User: The target is the tRNA threonylcarbamoyladenosine biosynthesis protein TsaE from Alphaproteobacteria.

Target sequence: MTDTPSLSCPTEHSLCQLGQRLSVHLKTGDMITLSGDLGAGKTTLARAIIRDQMGDPDLAVPSPSFTLVQVYDRETAPPIWHVDLYRLESPDDLLELGIEDEVDESIIIMEWPDRADAALVHGALDLRLAIKPDGTRTVTAQGPKDWIDRIAPCFKDSRP

Starting minibinder: SKERREEIYSRAVDAAAEIVRALGGSLKAQAILFRVLHEIVRALGLPNSLEYQLRFYEEIKKQ

Modelled complex:
């Protein structure tokens, strides 16, 4: 498939529903990168994925913009690393966090991936969030073909 | 015991935050100490509590 999946999310609820659908397809070693301007919904989408993975719809998932990294440990499943590189000034600071050592054993959700070394995010599913003039979010997926094929059903508009 | 291991980790969090503050709150120091705390919590066999992760950062922001 040569198309780039895209979905309009007119409400926060629809964005959260996308996150819940994406969660079903995540496996150990997966990385999702979230791109887009401040306020585009990156943390909202990340929160929906994390809440579904943790099985707790009320889980507090604060933005990691200050902390850079927040880890959600699970007893019988891979930990989830929620990463926000907005404050990152150098890729070397990212190496100090040790994320590279964790990639194969974790699920990583990374906001502001442009601040990362390209090798670290290679092979990730990139979700680009944009705001239309009417306030509707669009989410566009890019990544390796296998990734796109796996999550393409999540981007089908089922409304009549 | 788990309670003793949790106390050790809590002390490590506080000490790490103090070090980052003493170094001016640098992002590099913050990243290094996060990695150290992550290894300590694993060595202690504890789940990496979000409460303690956030406590680290809140303590860094103090004076």
């Amino acid at each position: 498939m040569t198309d780039t999946p895209s979905l309009s999310c007119p409400t926060e609820h629809s964005l959260c529903q996308l996150g819940q659908r994406l969660s079903v397809h995540l496996k150990t070693g997966d990385m999702i990168t979230l791109s887009g301007d401040l306020g585009a919904g990156k943390t909202t989408l990340a929160r929906a994925i994390i809440r579904d993975q943790m099985g707790d719809p009320d889980l507090a998932v604060p933005s990691p913009s200050f902390t850079l990294v927040q880890v959600y440990d699970r007893e019988t499943a891979p930990p989830i690393w929620h990463v926000d590189l907005y404050r990152l000034e150098s890729p070397d600071d990212l190496l100090e966090l040790g994320i590279e050592d964790e990639v194969d054993e974790s699920i990583i959700i990374m906001e502001w991936p442009d601040r990362a070394d390209a090798a670290l995010v290679h092979g990730a599913l990139d979700l680009r969030l944009a705001i239309k003039p009417d306030g509707t979010r669009t989410v566009t997926a890019q990544g390796p073909k296998d990734w796109i094929d796996r999550i393409a059903p999540c981007f089908k508009d089922s409304r009549p | 015991s788990k309670e003793r291991r949790e106390e050790i980790y809590s002390r490590a969090v506080d000490a790490a935050a103090e070090i980052v503050r003493a170094l001016g709150g640098s992002l590099k120091a913050q990243a290094i100490l996060f990695r150290v705390l992550h290894e300590i919590v694993r060595a202690l066999g504890l789940p990496n509590s979000l409460e303690y992760q956030l406590r680290f950062y809140e303590e860094i922001k103090k004076q």

Model: Every structure here is modeled, so each effect on binding is a prediction, not a measurement.

User: What does K28H do in the binder's second helix?

Model: The predicted effect is positive. Lys28 rests against the target's Glu96, and histidine keeps that contact while hydrogen-bonding to Asp93. Its shorter, stiffer side chain may suit this acidic helix. His28 enters the working design.

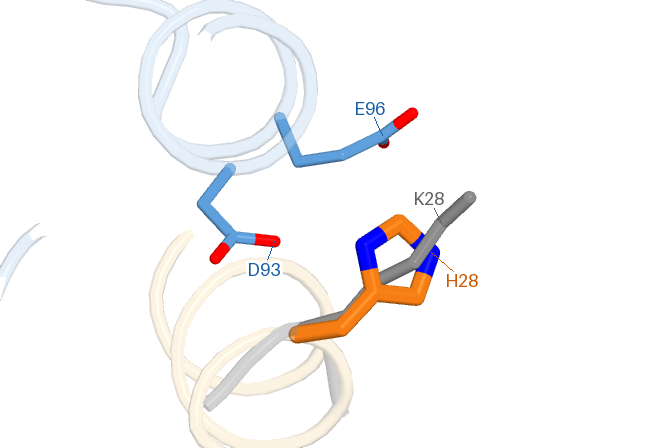
K28H beside Asp93 and Glu96, with the old side chain gray, the new one orange and target residues blue. Dashes in these pictures mark polar contacts in a single prediction; the discussion ignores those that don't recur across predictions.

User: And Q30I, in the same helix?

Model: Its predicted effect is strongly negative. Gln30 hydrogen-bonds to the backbone of the target's Phe66, whereas isoleucine finds no lasting contact. This loop probably needs a polar partner, and Gln30 stays.

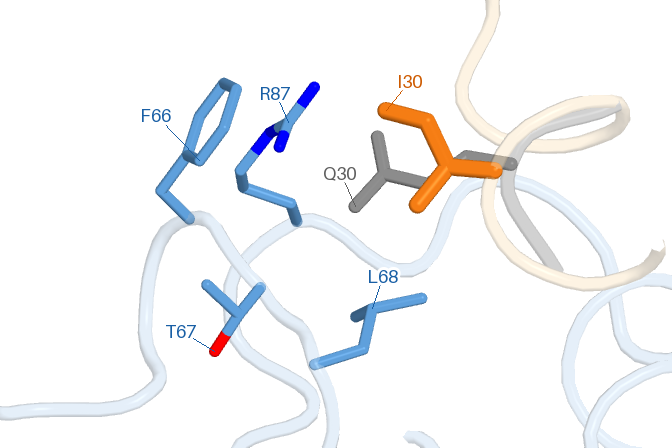
Q30I with the target's Phe66, Thr67, Leu68 and Arg87.

User: What about L27V/F34R/R42H, all in that helix?

Model: Together they have a strongly negative predicted effect, and no reliable bound arrangement emerges. In the working design, Leu27 touches the target's Arg87, Phe34 sits against Val69, Trp81 and Leu97, and Arg42 pairs with Glu102. Putting a charge in that hydrophobic patch or losing the salt bridge could be costly, but this step cannot separate the causes. None is kept.

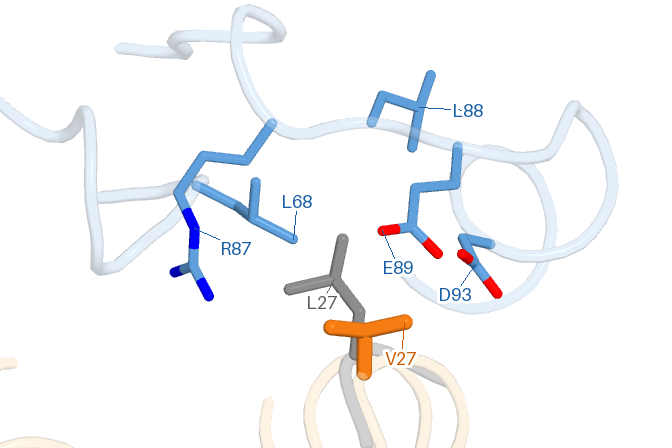
L27V, laid onto the earlier design's pose, near the target's Arg87, Leu88, Glu89 and Asp93.

User: What does L27V do alone?

Model: Here the prediction is positive. Valine keeps the contact with the target's Arg87 and adds Leu88, Glu89 and Asp93. The binder's Gln30 also gains packing against Leu68 and hydrogen bonds to Arg87 and the Thr67 backbone. The smaller side chain may let the helix settle closer. Val27 is carried forward, and the previous loss now points toward F34R, R42H or both.

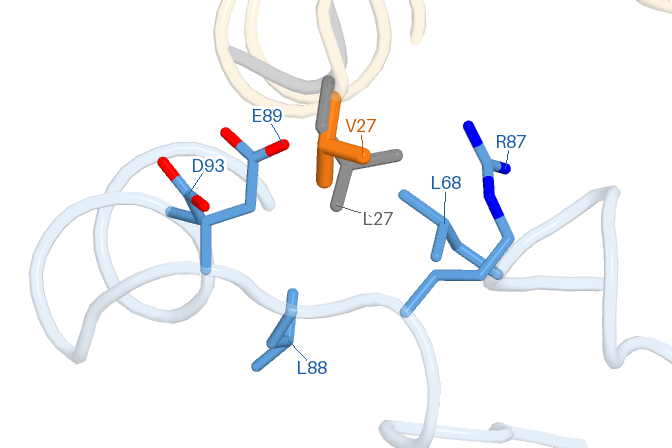
L27V among the target's Leu68, Arg87, Leu88, Glu89 and Asp93.

User: How does V27P compare?

Model: A large negative effect is predicted. Of valine's target partners, proline retains only Arg87, and the binder's Asn48 loses contacts with Val71 and Asp73. Proline's ring constrains the backbone and may shift the helix. Val27 remains.

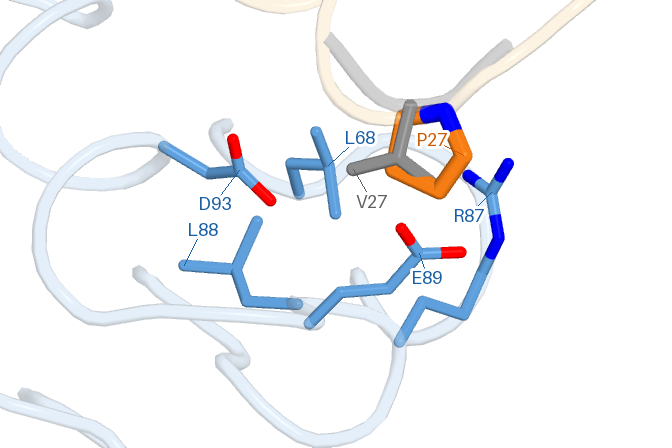
V27P near the target's Arg87, Leu88, Glu89 and Asp93.

User: What happens with L50S, in the binder's third helix?

Model: The predicted effect is neutral. Leucine lies against the target's Gln70 and Tyr72, while serine only grazes Pro62 and Gln70. Other contacts shift both ways, perhaps canceling out: the binder's Arg35 gains a salt bridge to Glu102, but Phe34 and Gln53 lose packing against Val71. The working design keeps Leu50.

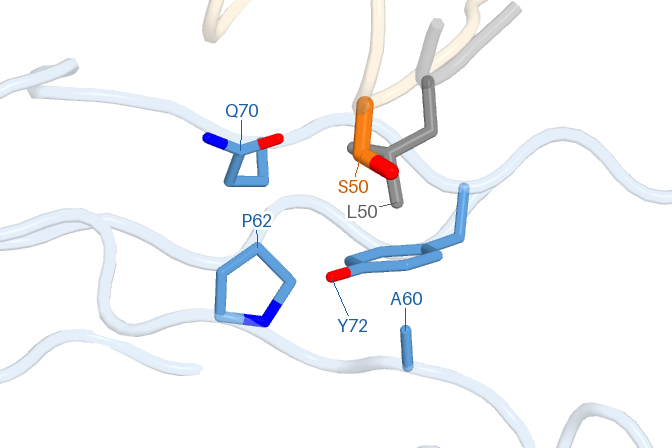
L50S with the target's Pro62, Gln70 and Tyr72.

User: And L54V, a turn further along?

Model: That change is predicted to be negative. Leu54 reaches the target's Pro62, and valine appears too short to hold this hydrophobic contact. The binder's Asn48 also loses contacts with Val71 and Asp73. Leu54 is retained.

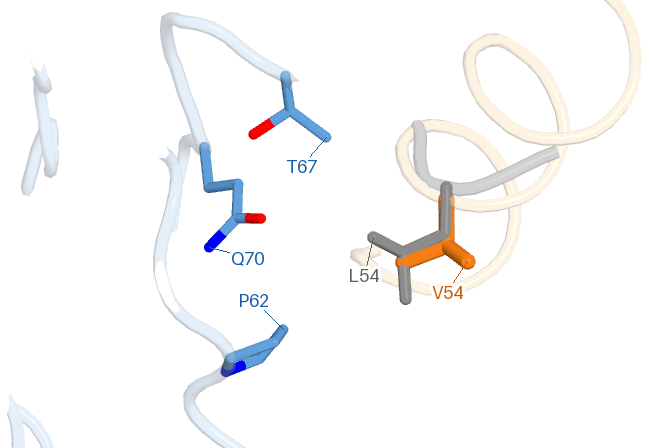
L54V near the target's Pro62, Thr67 and Gln70.

User: Back in the second helix, what does A31G do?

Model: The prediction is strongly negative. Ala31 nestles against the target's Glu96 and Leu97, which glycine hardly reaches, and the binder's Val27, Gln30 and Phe34 each lose packing. The methyl group probably fills a small space, and glycine may also loosen the helix. Ala31 stays.

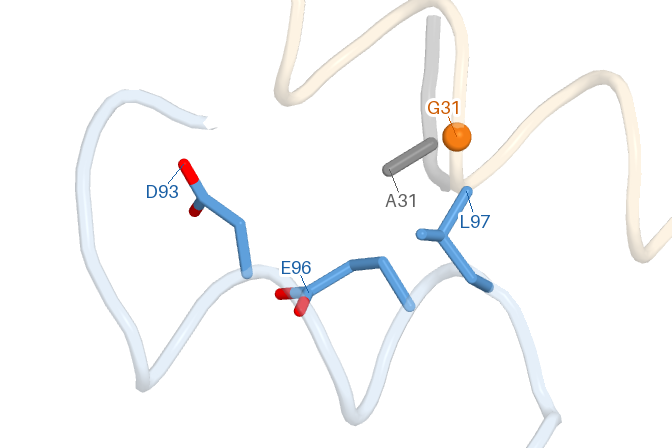
A31G facing the target's Asp93, Glu96 and Leu97.

User: What about G25F/R35V/L50F?

Model: This step has a large negative predicted effect, leaving the binder's placement uncertain. Beforehand, Gly25 in a binder loop skims the target's Arg87, Arg35 forms a salt bridge with Asp101, and Leu50 meets Gln70 and Tyr72. Valine cannot pair with an acid, and either phenylalanine might crowd its surroundings, but no single cause is isolated. All three changes are dropped.

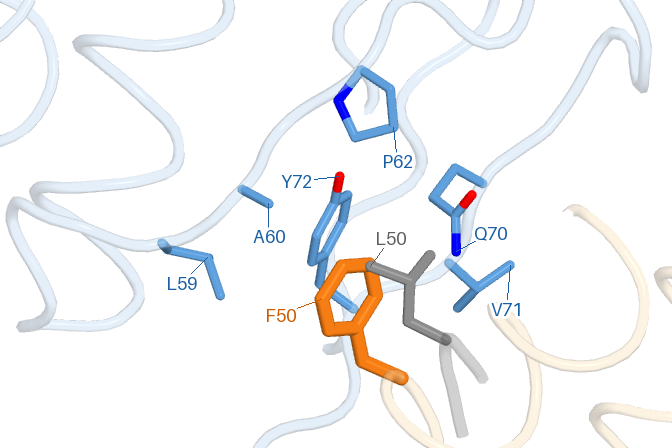
L50F beside the target's Pro62, Gln70, Val71 and Tyr72.

User: How does F34D fare?

Model: The effect is predicted to be strongly negative, with no dependable model of the complex. Phe34 covers the target's Val69, Val71, Trp81 and Leu97. Aspartate would likely leave that patch unfilled and bury a charge there, so phenylalanine remains.

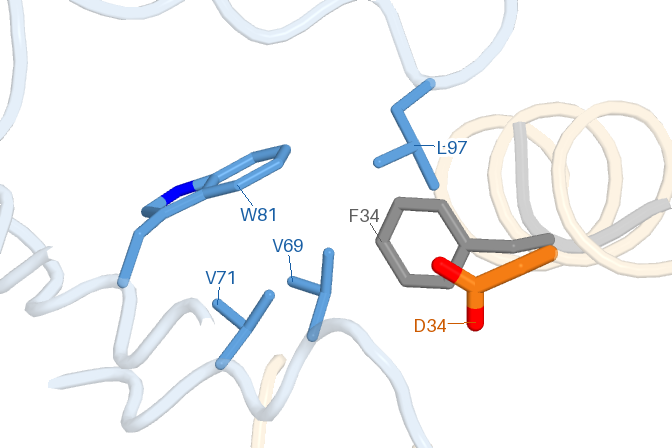
F34D, laid onto the earlier design's pose, with the target's Val69, Val71, Trp81 and Leu97.

User: And Q53N/L54V/Y57R, along the third helix?

Model: Their joint predicted effect is strongly negative, and the binder has no convincing position. Originally, Gln53 hydrogen-bonds to the target's Val71 backbone, Leu54 touches Pro62, and Tyr57 lies against Phe66 and Thr67. L54V is already unfavorable alone. A shorter amide and a lost ring may add to that, but their shares are unknown. None is adopted.

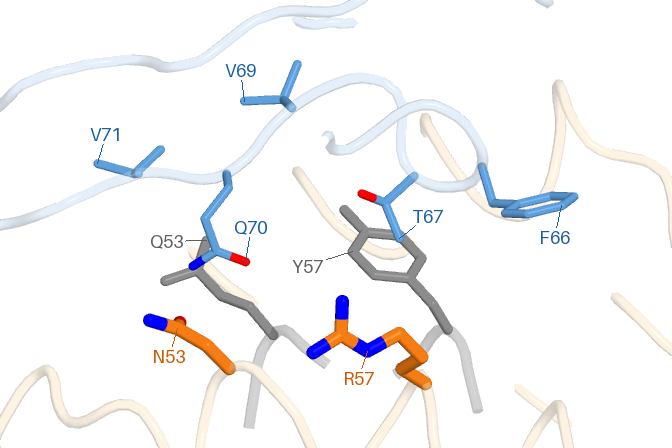
Y57R and Q53N near the target's Phe66, Thr67, Gln70 and Val71.

User: What does N48R do in the loop between those helices?

Model: It comes out strongly negative in the prediction. Asn48 touches the target's Val71 and hydrogen-bonds to Asp73 through both backbone and side chain. Arginine trades these for a salt bridge to Asp73, while the binder's Phe34 loses Val71 and Leu97. A close hydrogen-bonded fit seems more valuable here than a charge pair. Asn48 stays.

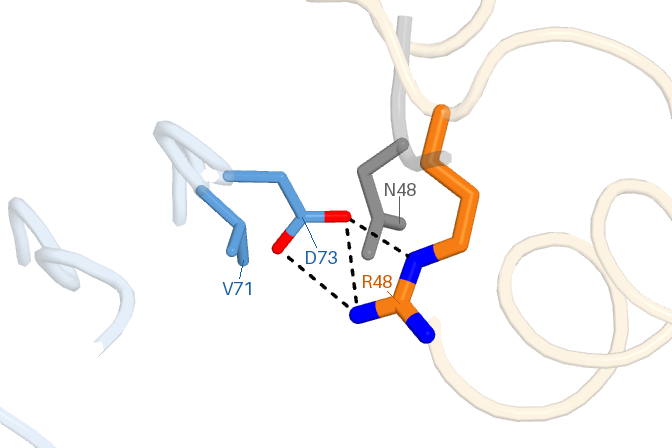
N48R beside the target's Val71 and Asp73.

User: What about L50N?

Model: The predicted effect is negative and large, with no trustworthy bound structure. Leucine's packing against the target's Gln70 and Tyr72 is largely dispensable in the serine variant, so the contacts do not explain this. Leu50 is kept.

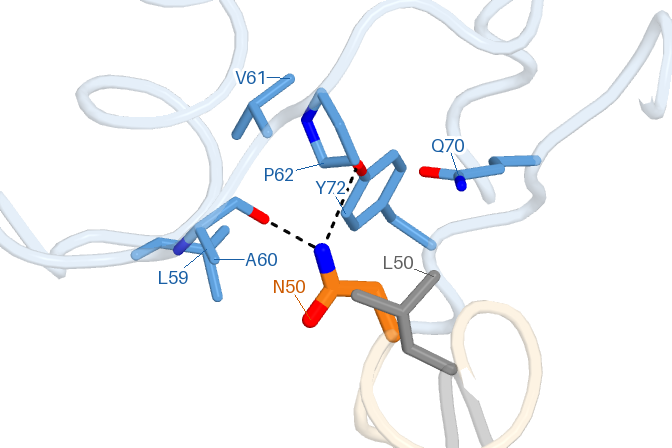
L50N near the target's Pro62, Gln70 and Tyr72.

User: And Y57F, in the third helix?

Model: A negative effect is predicted. Both rings lie against the target's Phe66 and Thr67, so local contacts offer no clear reason. Elsewhere, the binder's Gln30 loses its bond to the Thr67 backbone, and Phe34 and Asn48 lose Val71, suggesting a shift in seating. The working design is unchanged.

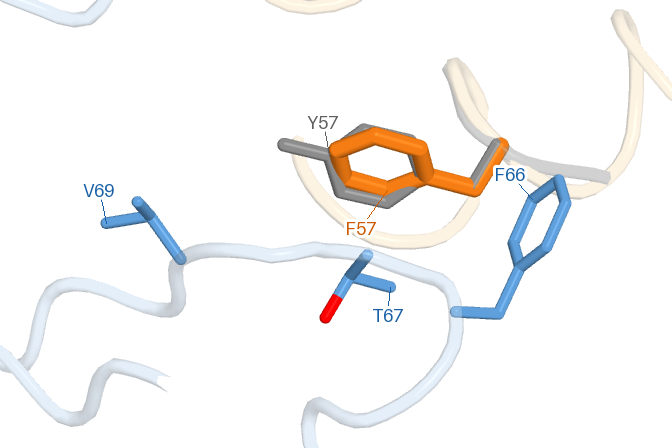
Y57F with the target's Phe66, Thr67 and Val69.

User: How does V27K/A31I/Q53Y do?

Model: For this combination the prediction is strongly negative, and the binding arrangement is unresolved. Val27 and Ala31 fit closely against the target's Arg87 to Leu97 stretch, and Gln53 bonds to the Val71 backbone. Each replacement is larger, so crowding is plausible, though no one change can be blamed. The set is discarded.

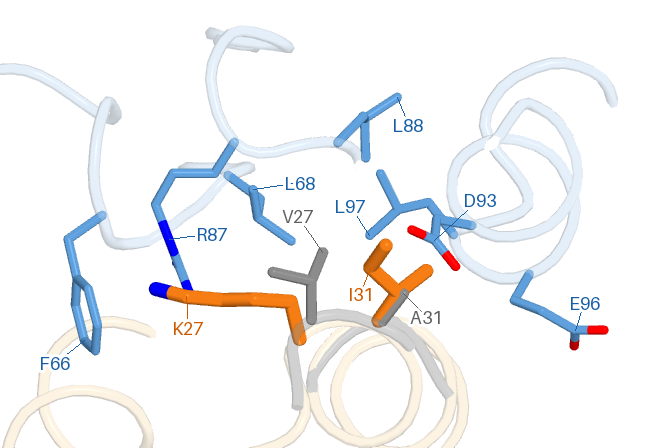
V27K and A31I, laid onto the earlier design's pose, near the target's Arg87, Leu88, Asp93, Glu96 and Leu97.

User: What about I32H/Y57F/K61F?

Model: The predicted effect is positive. In the second helix, His32 keeps isoleucine's contact with the target's Glu96 and adds a hydrogen bond to it. In the third, Phe57 still meets Phe66 and Thr67, and Phe61 brushes Arg87 where lysine had no stable partner. The binder's Arg35 gains a salt bridge to Glu102, although Gln30 loses its Thr67 bond and Phe34 loses Leu97. Since Y57F alone is negative, the benefit presumably involves the other changes, but neither is isolated. All three are carried forward.

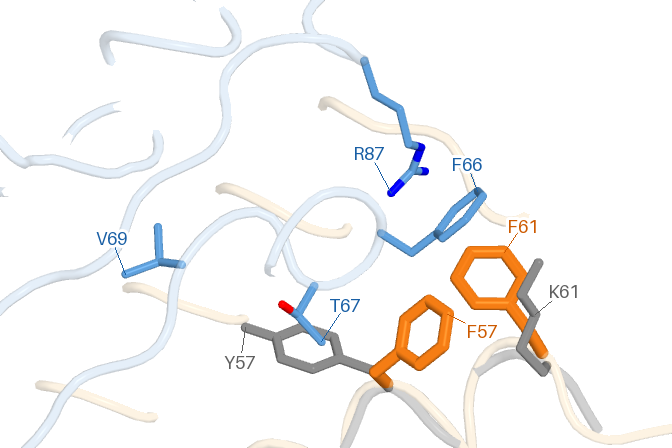
Y57F and K61F with the target's Phe66, Thr67, Val69 and Arg87.

User: Which design is best overall?

Model: The one carrying L27V/K28H/I32H/Y57F/K61F. It is predicted to be far better than the start, with a confidently modeled interface.

Final sequence: SKERREEIYSRAVDAAAEIVRALGGSVHAQAHLFRVLHEIVRALGLPNSLEYQLRFFEEIFKQ

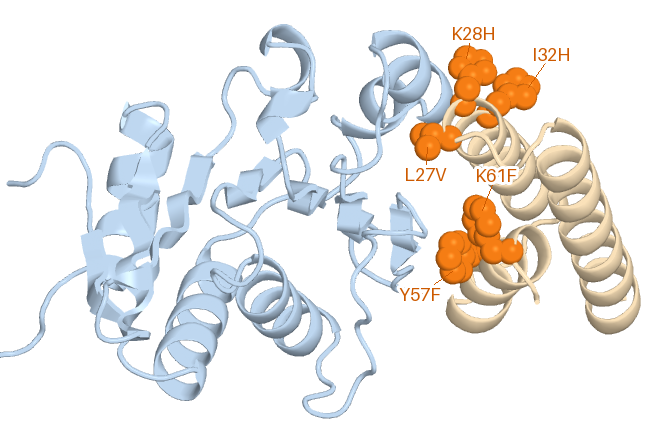
The final complex, with the target pale blue, the binder pale orange and side chains that differ from the start as orange spheres.

User: What does this target want from a binder?

Model: In the binder's second helix, the predictions favor hydrophobic Phe34 over the target's Val69, Val71 and Trp81, with compact Val27 and Ala31 nearby. They favor hydrogen bonding to the acidic helix, through His28 to Asp93 and, less certainly, His32 to Glu96. Arg35 and Arg42 pair with the Asp101 and Glu102 patch, though neither is tested alone.

Along the target's Phe66 to Asp73 stretch, the favored design offers polar Gln30, Asn48 and Gln53 for hydrogen bonds and an aromatic ring at position 57. Leu54 supplies the length to reach Pro62.

The predictions argue against a charge at binder position 34, proline at 27, isoleucine at 30, glycine at 31, arginine at 48, valine at 54, and asparagine at 50, even though serine is tolerated there.